The target was a thioredoxin from Ktedonobacterales.

Target sequence: MITVTDQDFAEQVLHSSLPVIVDFTASWCPPCRALAPVFEKLSRAYVGKLRFVRMDTDENFETPVQVGIQGMPTLVLFANGQPVGRLVGPHPTRLQSGIDRLMAQISNVRV

Starting nanobody (numbered sequentially along the chain, not by an antibody scheme): DVQLVESGGGLVQPGGSLRLSCAASESIDSDAAIAWYRQGPGEQRELVAVIAGPDKTKYADSVKGRFTISRDNAKNMVYLLMSNLRPEDTAVYYCNRLFNRPWGQGTQVTVSS

A model of the two together, with the target as the first chain:
């Protein structure tokens, strides 16, 4: 799982051929730290279907501001260069079902 | 945990100036991003300004050229200097780590003739 920056976000996320879920996170954020190991584990289950990346909002705040992040952690699913949906402060035990719900919304964008 | 407390709000006439203060209870990393937000009556909170490491600032378009965010790490202070205030700047102002929750009580700024 890779870390993205303001400089490479377009290449890694917006221009990706696969959907990308972005974890907007920071090291000072206890709920972010609690979510991180679950997010990492799930990344292995979606290989070839969904890319998992993270962005540190202390180091990279231009993209999170443009995306409209209002709380931490926030996960945003991007597909075909567009945000599809988001999870704000998801509980770690419900993270997978939340991601699957967002993935289902990708098919709605094709209409 | 670092506590952040806002102060310096008040009633000011249009065109006036005001400096808000954000006092940290202890030292915070000089690279940590600290932000000022505001919320007007019946509105959602909006990001006003961000300061992170040296020379790394960002402003909302509505306040560019009028507001200046600054930081004094020796005093554990972040400031928002507001100049040329307008009635639409009326809001409760909050400081926090960028994107952090929960919010403090804030400090009221009222711009009225």
């Amino acid at each position: 799982m890779i870390t993205v920056t303001d400089q490479d976000f377009a290449e890694q996320v917006l221009h990706s051929s696969l959907p990308v879920i972005v974890d907007f996170t920071a090291s000072w954020c206890p709920p972010c730290r609690a979510l991180a190991p679950v997010f990492e584990k799930l990344s292995r289950a979606y290989v070839g279907k969904l890319r998992f990346v993270r962005m540190d909002t202390d180091e990279n705040f231009e993209t999170p501001v443009q995306v409209g992040i209002q709380g931490m952690p926030t996960l945003v699913l991007f597909a075909n260069g567009q945000p599809v949906g988001r999870l704000v402060g998801p509980h770690p035990t419900r993270l997978q079902s939340g991601i699957d719900r967002l993935m289902a919304q990708i098919s709605n964008v094709r209409v | 945990d670092v506590q952040l407390v806002e102060s310096g709000g008040g009633l000011v006439q249009p065109g006036g100036s005001l400096r808000l203060s954000c006092a940290a209870s202890e030292s915070i990393d000089s690279d940590a991003a600290i932000a000022w937000y505001r919320q007007g009556p019946g509105e959602q909170r909006e990001l006003v300004a961000v300061i992170a490491g040296p020379d790394k600032t960002k402003y909302a378009d509505s306040v560019k050229g009028r507001f200046t965010i600054s930081r004094d790490n020796a005093k554990n202070m972040v400031y928002l200097l507001m100049s040329n205030l307008r009635p639409e700047d009326t809001a409760v102002y909050y400081c926090n780590r960028l994107f952090n929750r929960p919010w403090g009580q804030g400090t009221q700024v009222t711009v009225s003739s």

Every structure and effect described here was predicted by a structural model, and none was verified by experiment.

The first variant carried Val50Ile, in the nanobody's CDR2, and on this prediction the swap would make binding stronger. Both side chains packed against Phe61, on a target helix, and the binder's Ala33 now also packed against target Asp58. The extra methylene probably filled the space beside the aromatic ring more snugly. This variant became the template, the best design so far and the base for further swaps.

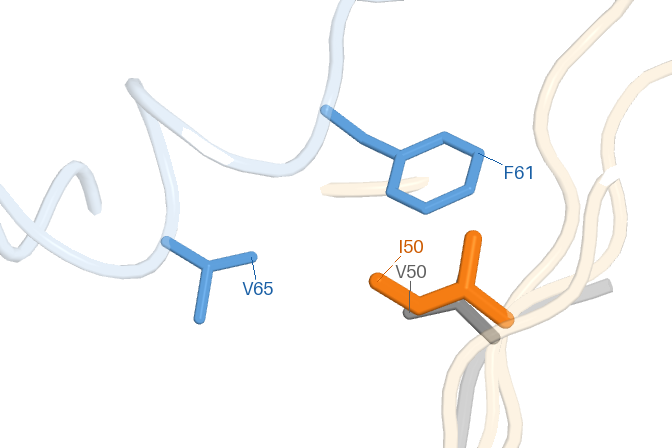
Val50Ile beside target Phe61 and Val65, with the old side chain in gray, the new one in orange and target residues in blue. Only one of the repeated predictions is pictured each time, with dashes for its possible hydrogen bonds; the text counts only contacts that most of the models share.

Next came Lys56Leu, also in CDR2. Its predicted consequence was greatly weakened binding. Lys56 had packed on target Phe61 and hydrogen-bonded to the backbone of target Glu59, while the leucine variant had no reliable pose. Leucine cannot donate that bond, which may have mattered in this template, where nothing replaced it. Lys56 stayed.

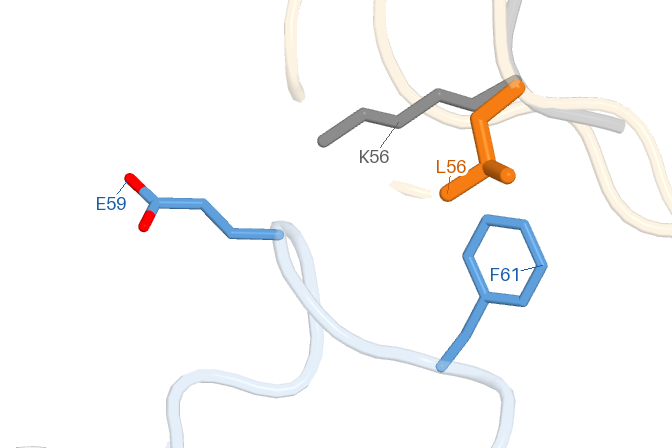
Lys56Leu laid onto the earlier design's pose, near target Glu59 and Phe61.

I'd call Lys58Trp, in CDR2, a predicted winner for binding the target. The lysine had lain against Phe61, Glu62 and Val65 of the target helix and formed a salt bridge with Glu62. Tryptophan gave up the bridge but kept the packing on Phe61 and Val65. A broad ring on these hydrophobic residues was apparently worth more than the charge pair. Trp58 joined the template.

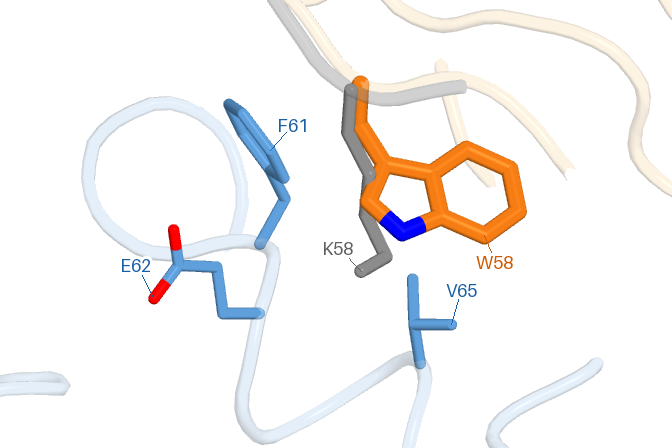
Lys58Trp with target Phe61, Glu62 and Val65.

Trp58Tyr in CDR2, combined with Leu98Thr and Phe99Leu in CDR3, would make binding much weaker according to the model. In the template, Trp58 covered target Phe61 and Val65, Leu98 touched Phe61, and Phe99 sat among target Thr57, Pro64, Ile69, Gly71 and Met72. The variant could not be placed with confidence. All three swaps reduced hydrophobic bulk, but their effects could not be separated here, and none was kept.

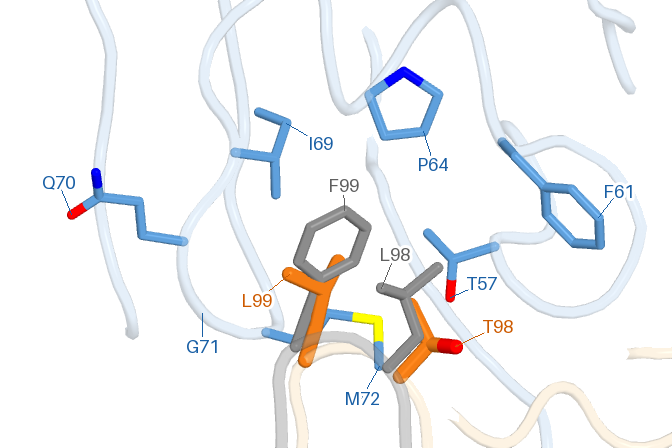
Phe99Leu and Leu98Thr with target Thr57, Phe61, Pro64, Ile69 and Met72.

The computed consequence of Ala32Val, in CDR1, was strengthened binding. Alanine had only grazed target Asp58, whereas valine packed against Trp28 in a target loop. The added methyl groups seem to have given the indole ring a nonpolar partner that alanine was too short to supply. Val32 went into the template.

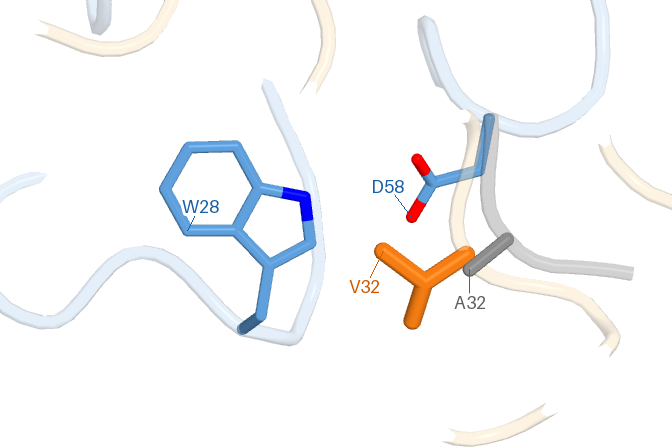
Ala32Val with target Trp28 and Asp58.

I'd call Phe99Leu on its own a heavy loser for predicted binding. This CDR3 phenylalanine had contacted target Thr57, Pro64 and the loop from Ile69 to Met72, and with leucine the model found no convincing pose. Hydrophobicity alone was evidently not enough, and the site probably needed the reach and flat shape of the ring. This swap might also have sufficed to sink the earlier triple variant. Phe99 was retained.

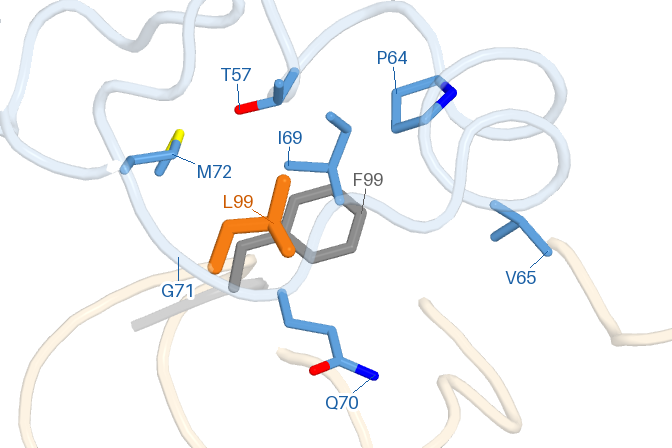
Phe99Leu amid target Thr57, Pro64, Val65 and the Ile69 to Met72 loop.

On this prediction, Trp58Asn would make binding far weaker. In the current template, the binder's Trp58 packed on target Phe61 and Val65 and also hydrogen-bonded to Glu62. The asparagine variant had no dependable pose. A small amide can form hydrogen bonds but offers little nonpolar surface, so I inferred that covering the helix was the tryptophan's main job. It stayed in place.

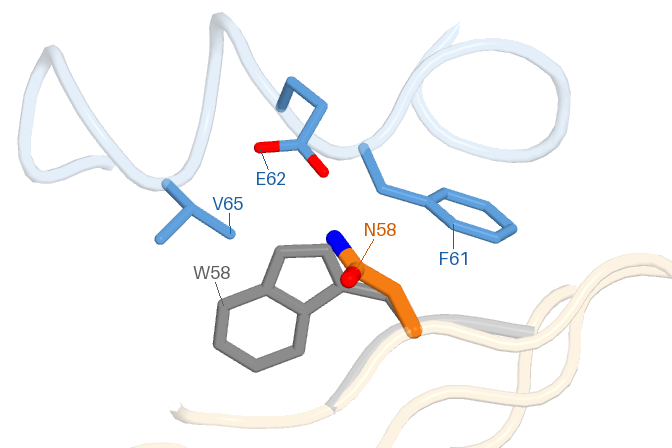
Trp58Asn overlaid on the earlier design's pose, beside target Phe61, Glu62 and Val65.

With Asp31Glu, in CDR1, the expected consequence was essentially preserved binding. Both acids made only marginal contact with target Asp58. Lengthening a side chain at the edge of the interface, with no change in charge, seemingly gave the target nothing new. The template kept Asp31.

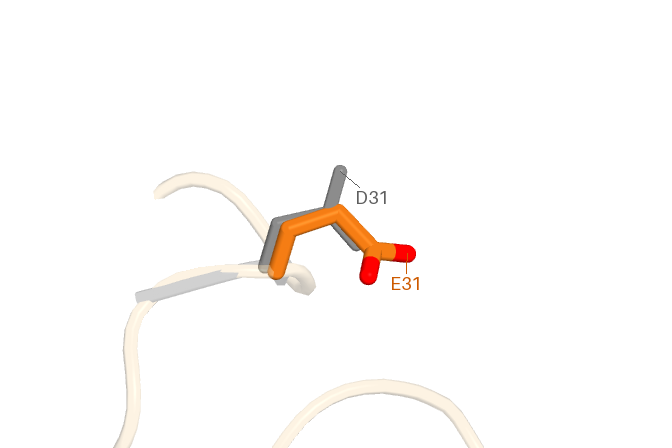
Asp31Glu, with no target residue close enough to be drawn.

I'd call Ala52Phe, in CDR2, a big loser for binding in the model. Alanine had packed against target Phe61, and the phenylalanine variant lacked a trustworthy pose. A rigid ring may have been hard to fit where binder residues 50, 56 and 58 already surrounded Phe61, although without a pose that remained a guess. The swap was dropped.

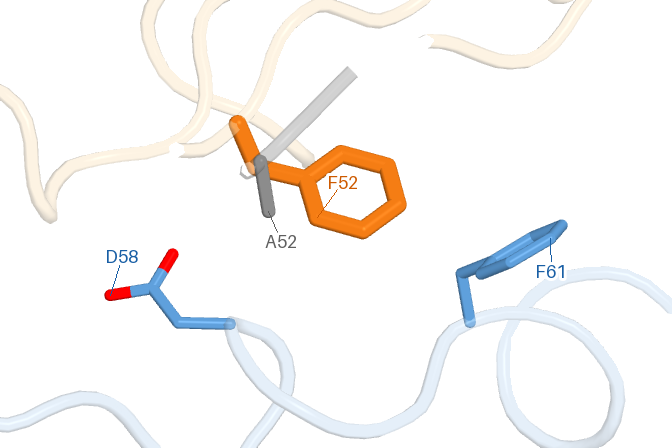
Ala52Phe near target Asp58 and Phe61.

As modelled, Asn100Asp in CDR3 would make binding stronger. Both residues packed on target Trp28, and the only other change was that the binder's framework Leu47 lost its contact with target Val65. The contacts did not explain the gain. Asp100 was carried into the template.

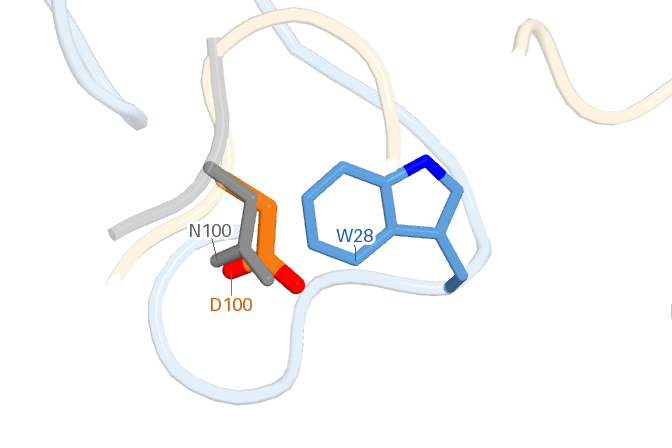
Asn100Asp next to target Trp28.

The predicted consequence of Phe99Ile was sharply weakened binding. The ring's contacts with target Thr57, Pro64 and Ile69 to Met72 gave way to an uncertain pose. With leucine and isoleucine both falling short, a smaller aliphatic group looked unable to fill this site. The template kept its phenylalanine.

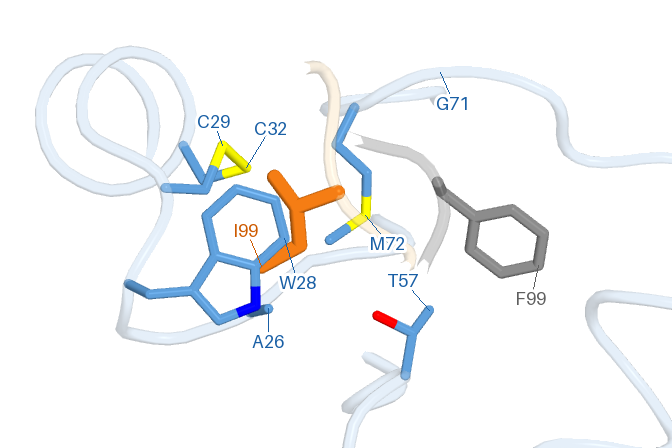
Phe99Ile laid onto the earlier design's pose, with target residues including Trp28, Thr57, Gly71 and Met72.

I'd call Val32Gly a major loser for computed binding. Valine's packing on target Trp28 was replaced by a glancing contact with Asp58. The losses spread: binder Lys56 stopped packing on Glu59, Trp58 lost its hydrogen bond to Glu62, and Phe99 left Gln70. Removing the side chain probably loosened CDR1 and shifted how the nanobody sat. The order of valine over alanine and glycine fitted a need for nonpolar bulk, and Val32 remained.

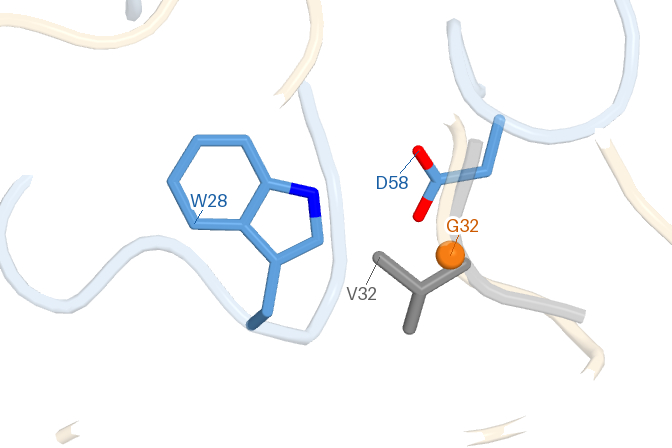
Val32Gly with target Trp28 and Asp58.

On this prediction, Ala52Asp would make binding much weaker. Aspartate still touched target Phe61, but the binder lost Ala33's packing on Phe61, Lys56's packing on Glu59 and Trp58's hydrogen bond to Glu62. The swap put a negative charge close to the target's acidic Asp58 and Glu59, so repulsion was a plausible cause, as was the cost of burying a carboxylate. It was not adopted.

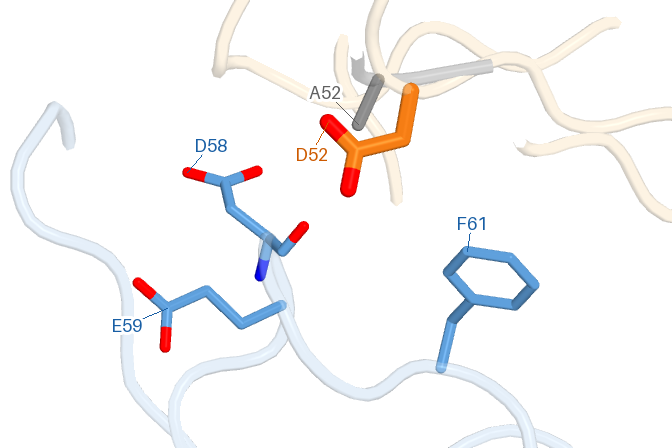
Ala52Asp facing target Asp58, Glu59 and Phe61.

For Ile50Arg, the modelled consequence was severely weakened binding. Arginine kept contact with target Phe61, and binder Leu47 gained one. However, Ala33 and Lys56 both came off that ring, and Lys56 also stopped packing on target Glu59. A long, charged side chain probably disrupted a cluster that compact hydrophobic residues had suited. Ile50 stayed.

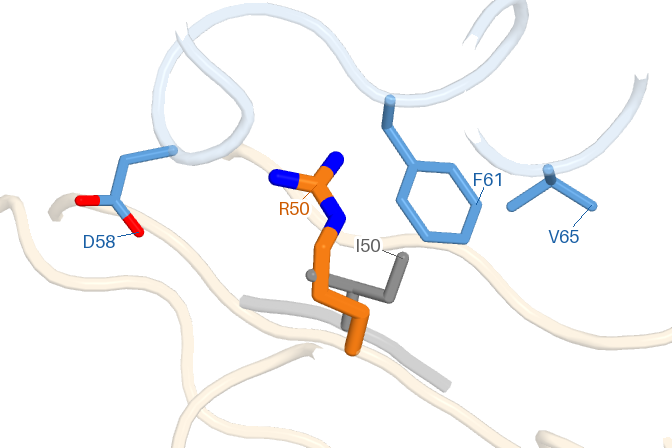
Ile50Arg with target Asp58, Phe61 and Val65.

I'd call Leu98Val, in CDR3, a loser for predicted binding. Leucine had packed on target Thr57 and Phe61, while valine merely brushed Trp28, Thr57 and Asp58. The neighboring Phe99 also lost target Gln70 and Gly71. Valine is shorter and branches next to the backbone, so it probably could not reach Phe61. Leu98 was kept.

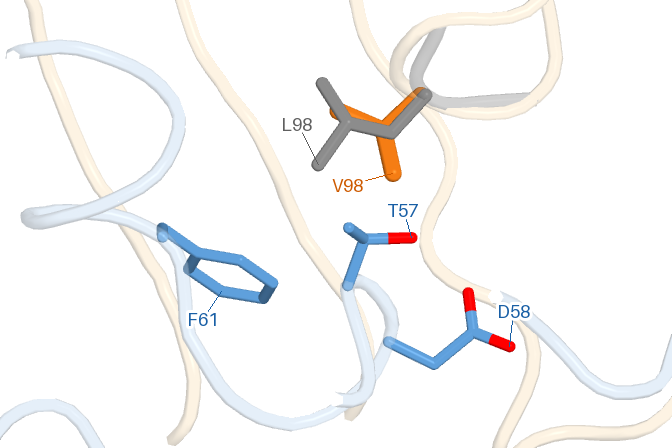
Leu98Val with target Thr57, Asp58 and Phe61.

Ala52Arg, Gly53Arg and Lys56Leu, made together in CDR2, would make binding stronger on this prediction. Where Ala52 had touched target Phe61, Arg52 packed on Glu59, formed a salt bridge with it and hydrogen-bonded to the backbone of Asp58. Gly53 had made no steady contact, and Arg53 only skimmed Glu59. Leu56 kept the lysine's packing on Glu59 and Phe61 without its backbone hydrogen bond.

Lys56Leu alone had fared very badly in an earlier template, so context evidently mattered. One reading was that Arg52, flexible and positive unlike the phenylalanine and aspartate tried there, took over the polar role at this acidic loop. No single swap could be credited, and all three entered the template.

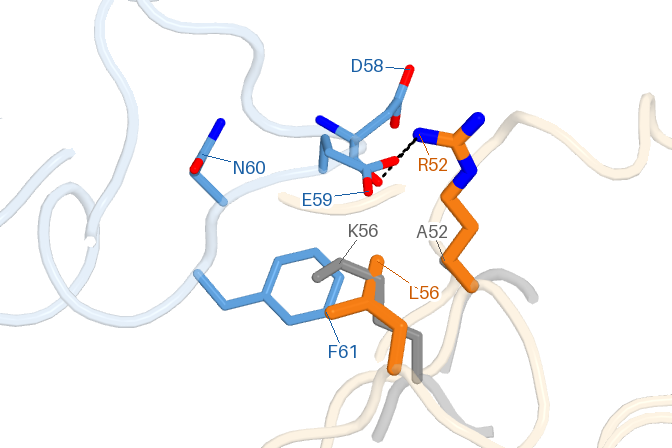
Lys56Leu and Ala52Arg with target Asp58, Glu59, Asn60 and Phe61.

The expected consequence of Arg97Thr, in CDR3, was greatly weakened binding. Arginine had packed against target Trp28, and the threonine variant gave no credible pose. Arginine's long chain and flat, positive tip can lie against an indole ring, which a short threonine presumably could not match. Arg97 was left in the template.

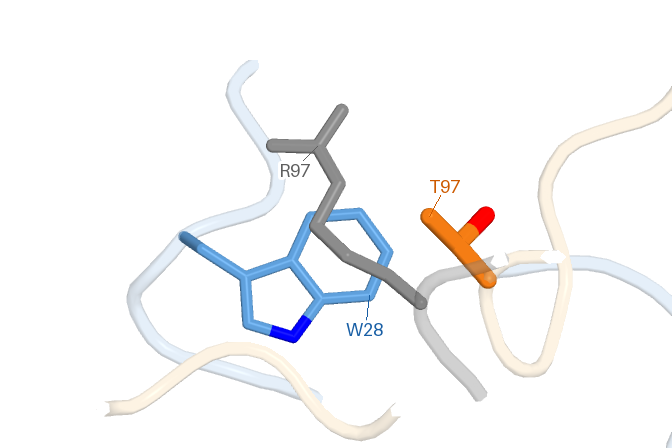
Arg97Thr beside target Trp28.

I'd call the CDR3 combination of Leu98Val, Phe99Leu and Asp100Gly a serious loser for modelled binding. Val98 lost the packing on target Thr57 and Phe61, leaving only faint contacts. Leu99 still reached Ile69, Gln70 and Met72, but no longer Thr57 or Pro64. Gly100 hardly touched Trp28, where aspartate had packed. The first two swaps had each been unfavorable alone, so the glycine's share was unknown. None was retained.

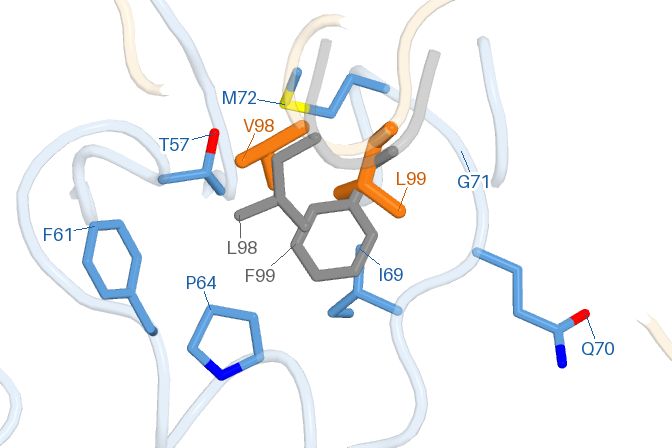
Phe99Leu and Leu98Val with target Thr57, Phe61, Pro64 and the Ile69 to Met72 loop.

By the model's account, Leu98Ile would make binding far weaker. Leucine's packing on target Thr57 and Phe61 became slight contacts with Trp28, Thr57, Asp58 and Met72. The two residues are isomers, so shape was the likely issue. Like valine, isoleucine branches at the beta carbon, and it too missed Phe61. The template was unchanged.

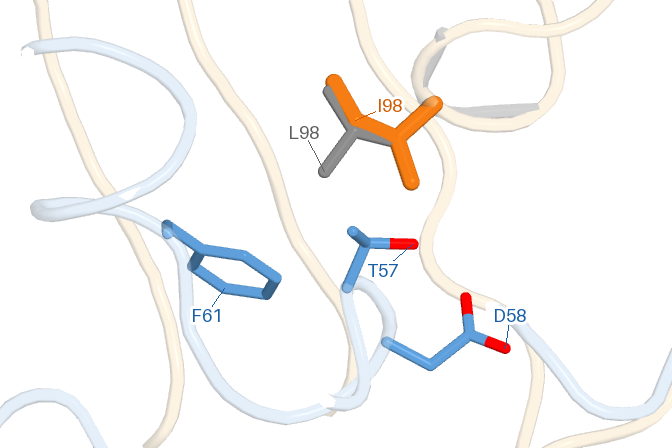
Leu98Ile with target Thr57, Asp58 and Phe61.

The best design overall carried Ala32Val, Val50Ile, Ala52Arg, Gly53Arg, Lys56Leu, Lys58Trp and Asn100Asp. It had a confidently modelled interface and was predicted to bind far better than the starting nanobody.

Final sequence: DVQLVESGGGLVQPGGSLRLSCAASESIDSDVAIAWYRQGPGEQRELVAIIRRPDLTWYADSVKGRFTISRDNAKNMVYLLMSNLRPEDTAVYYCNRLFDRPWGQGTQVTVSS

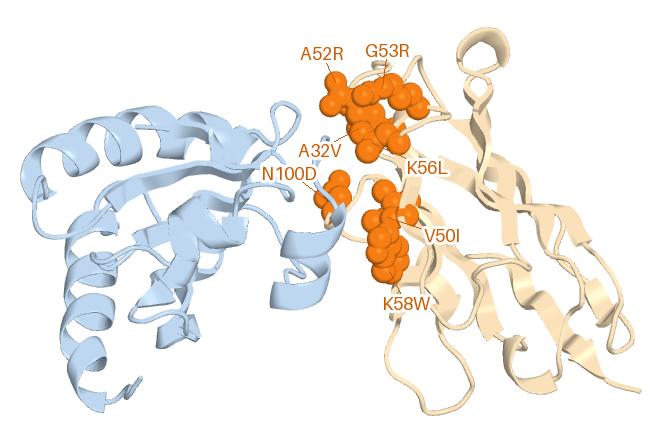
The whole final complex, with the target in pale blue, the binder in pale orange and the side chains that differ from the start as orange spheres.

For this target, the predictions favored a hydrophobic cluster around Phe61, built from binder Ala33, Ile50, Leu56, Trp58 and Leu98, with the tryptophan also covering target Val65 and hydrogen-bonding to Glu62. They favored the aromatic Phe99 in the site formed by target Thr57, Pro64, Ile69, Gln70 and Met72. Target Trp28 was best served by the nonpolar Val32, the long Arg97 and Asp100. At the target's acidic Asp58 and Glu59, the preferred arrangement was a hydrogen bond from the backbone of binder Ala33 plus a positive hydrogen-bond donor, either Lys56 or Arg52 accompanied by Arg53 and Leu56.

On the binder, the predictions argued against glycine at 32, arginine at 50, aspartate or phenylalanine at 52, and leucine at 56 without the accompanying arginines. They also disfavored a small polar residue at 58 or 97, beta branching at 98, and a smaller aliphatic side chain in place of the ring at 99.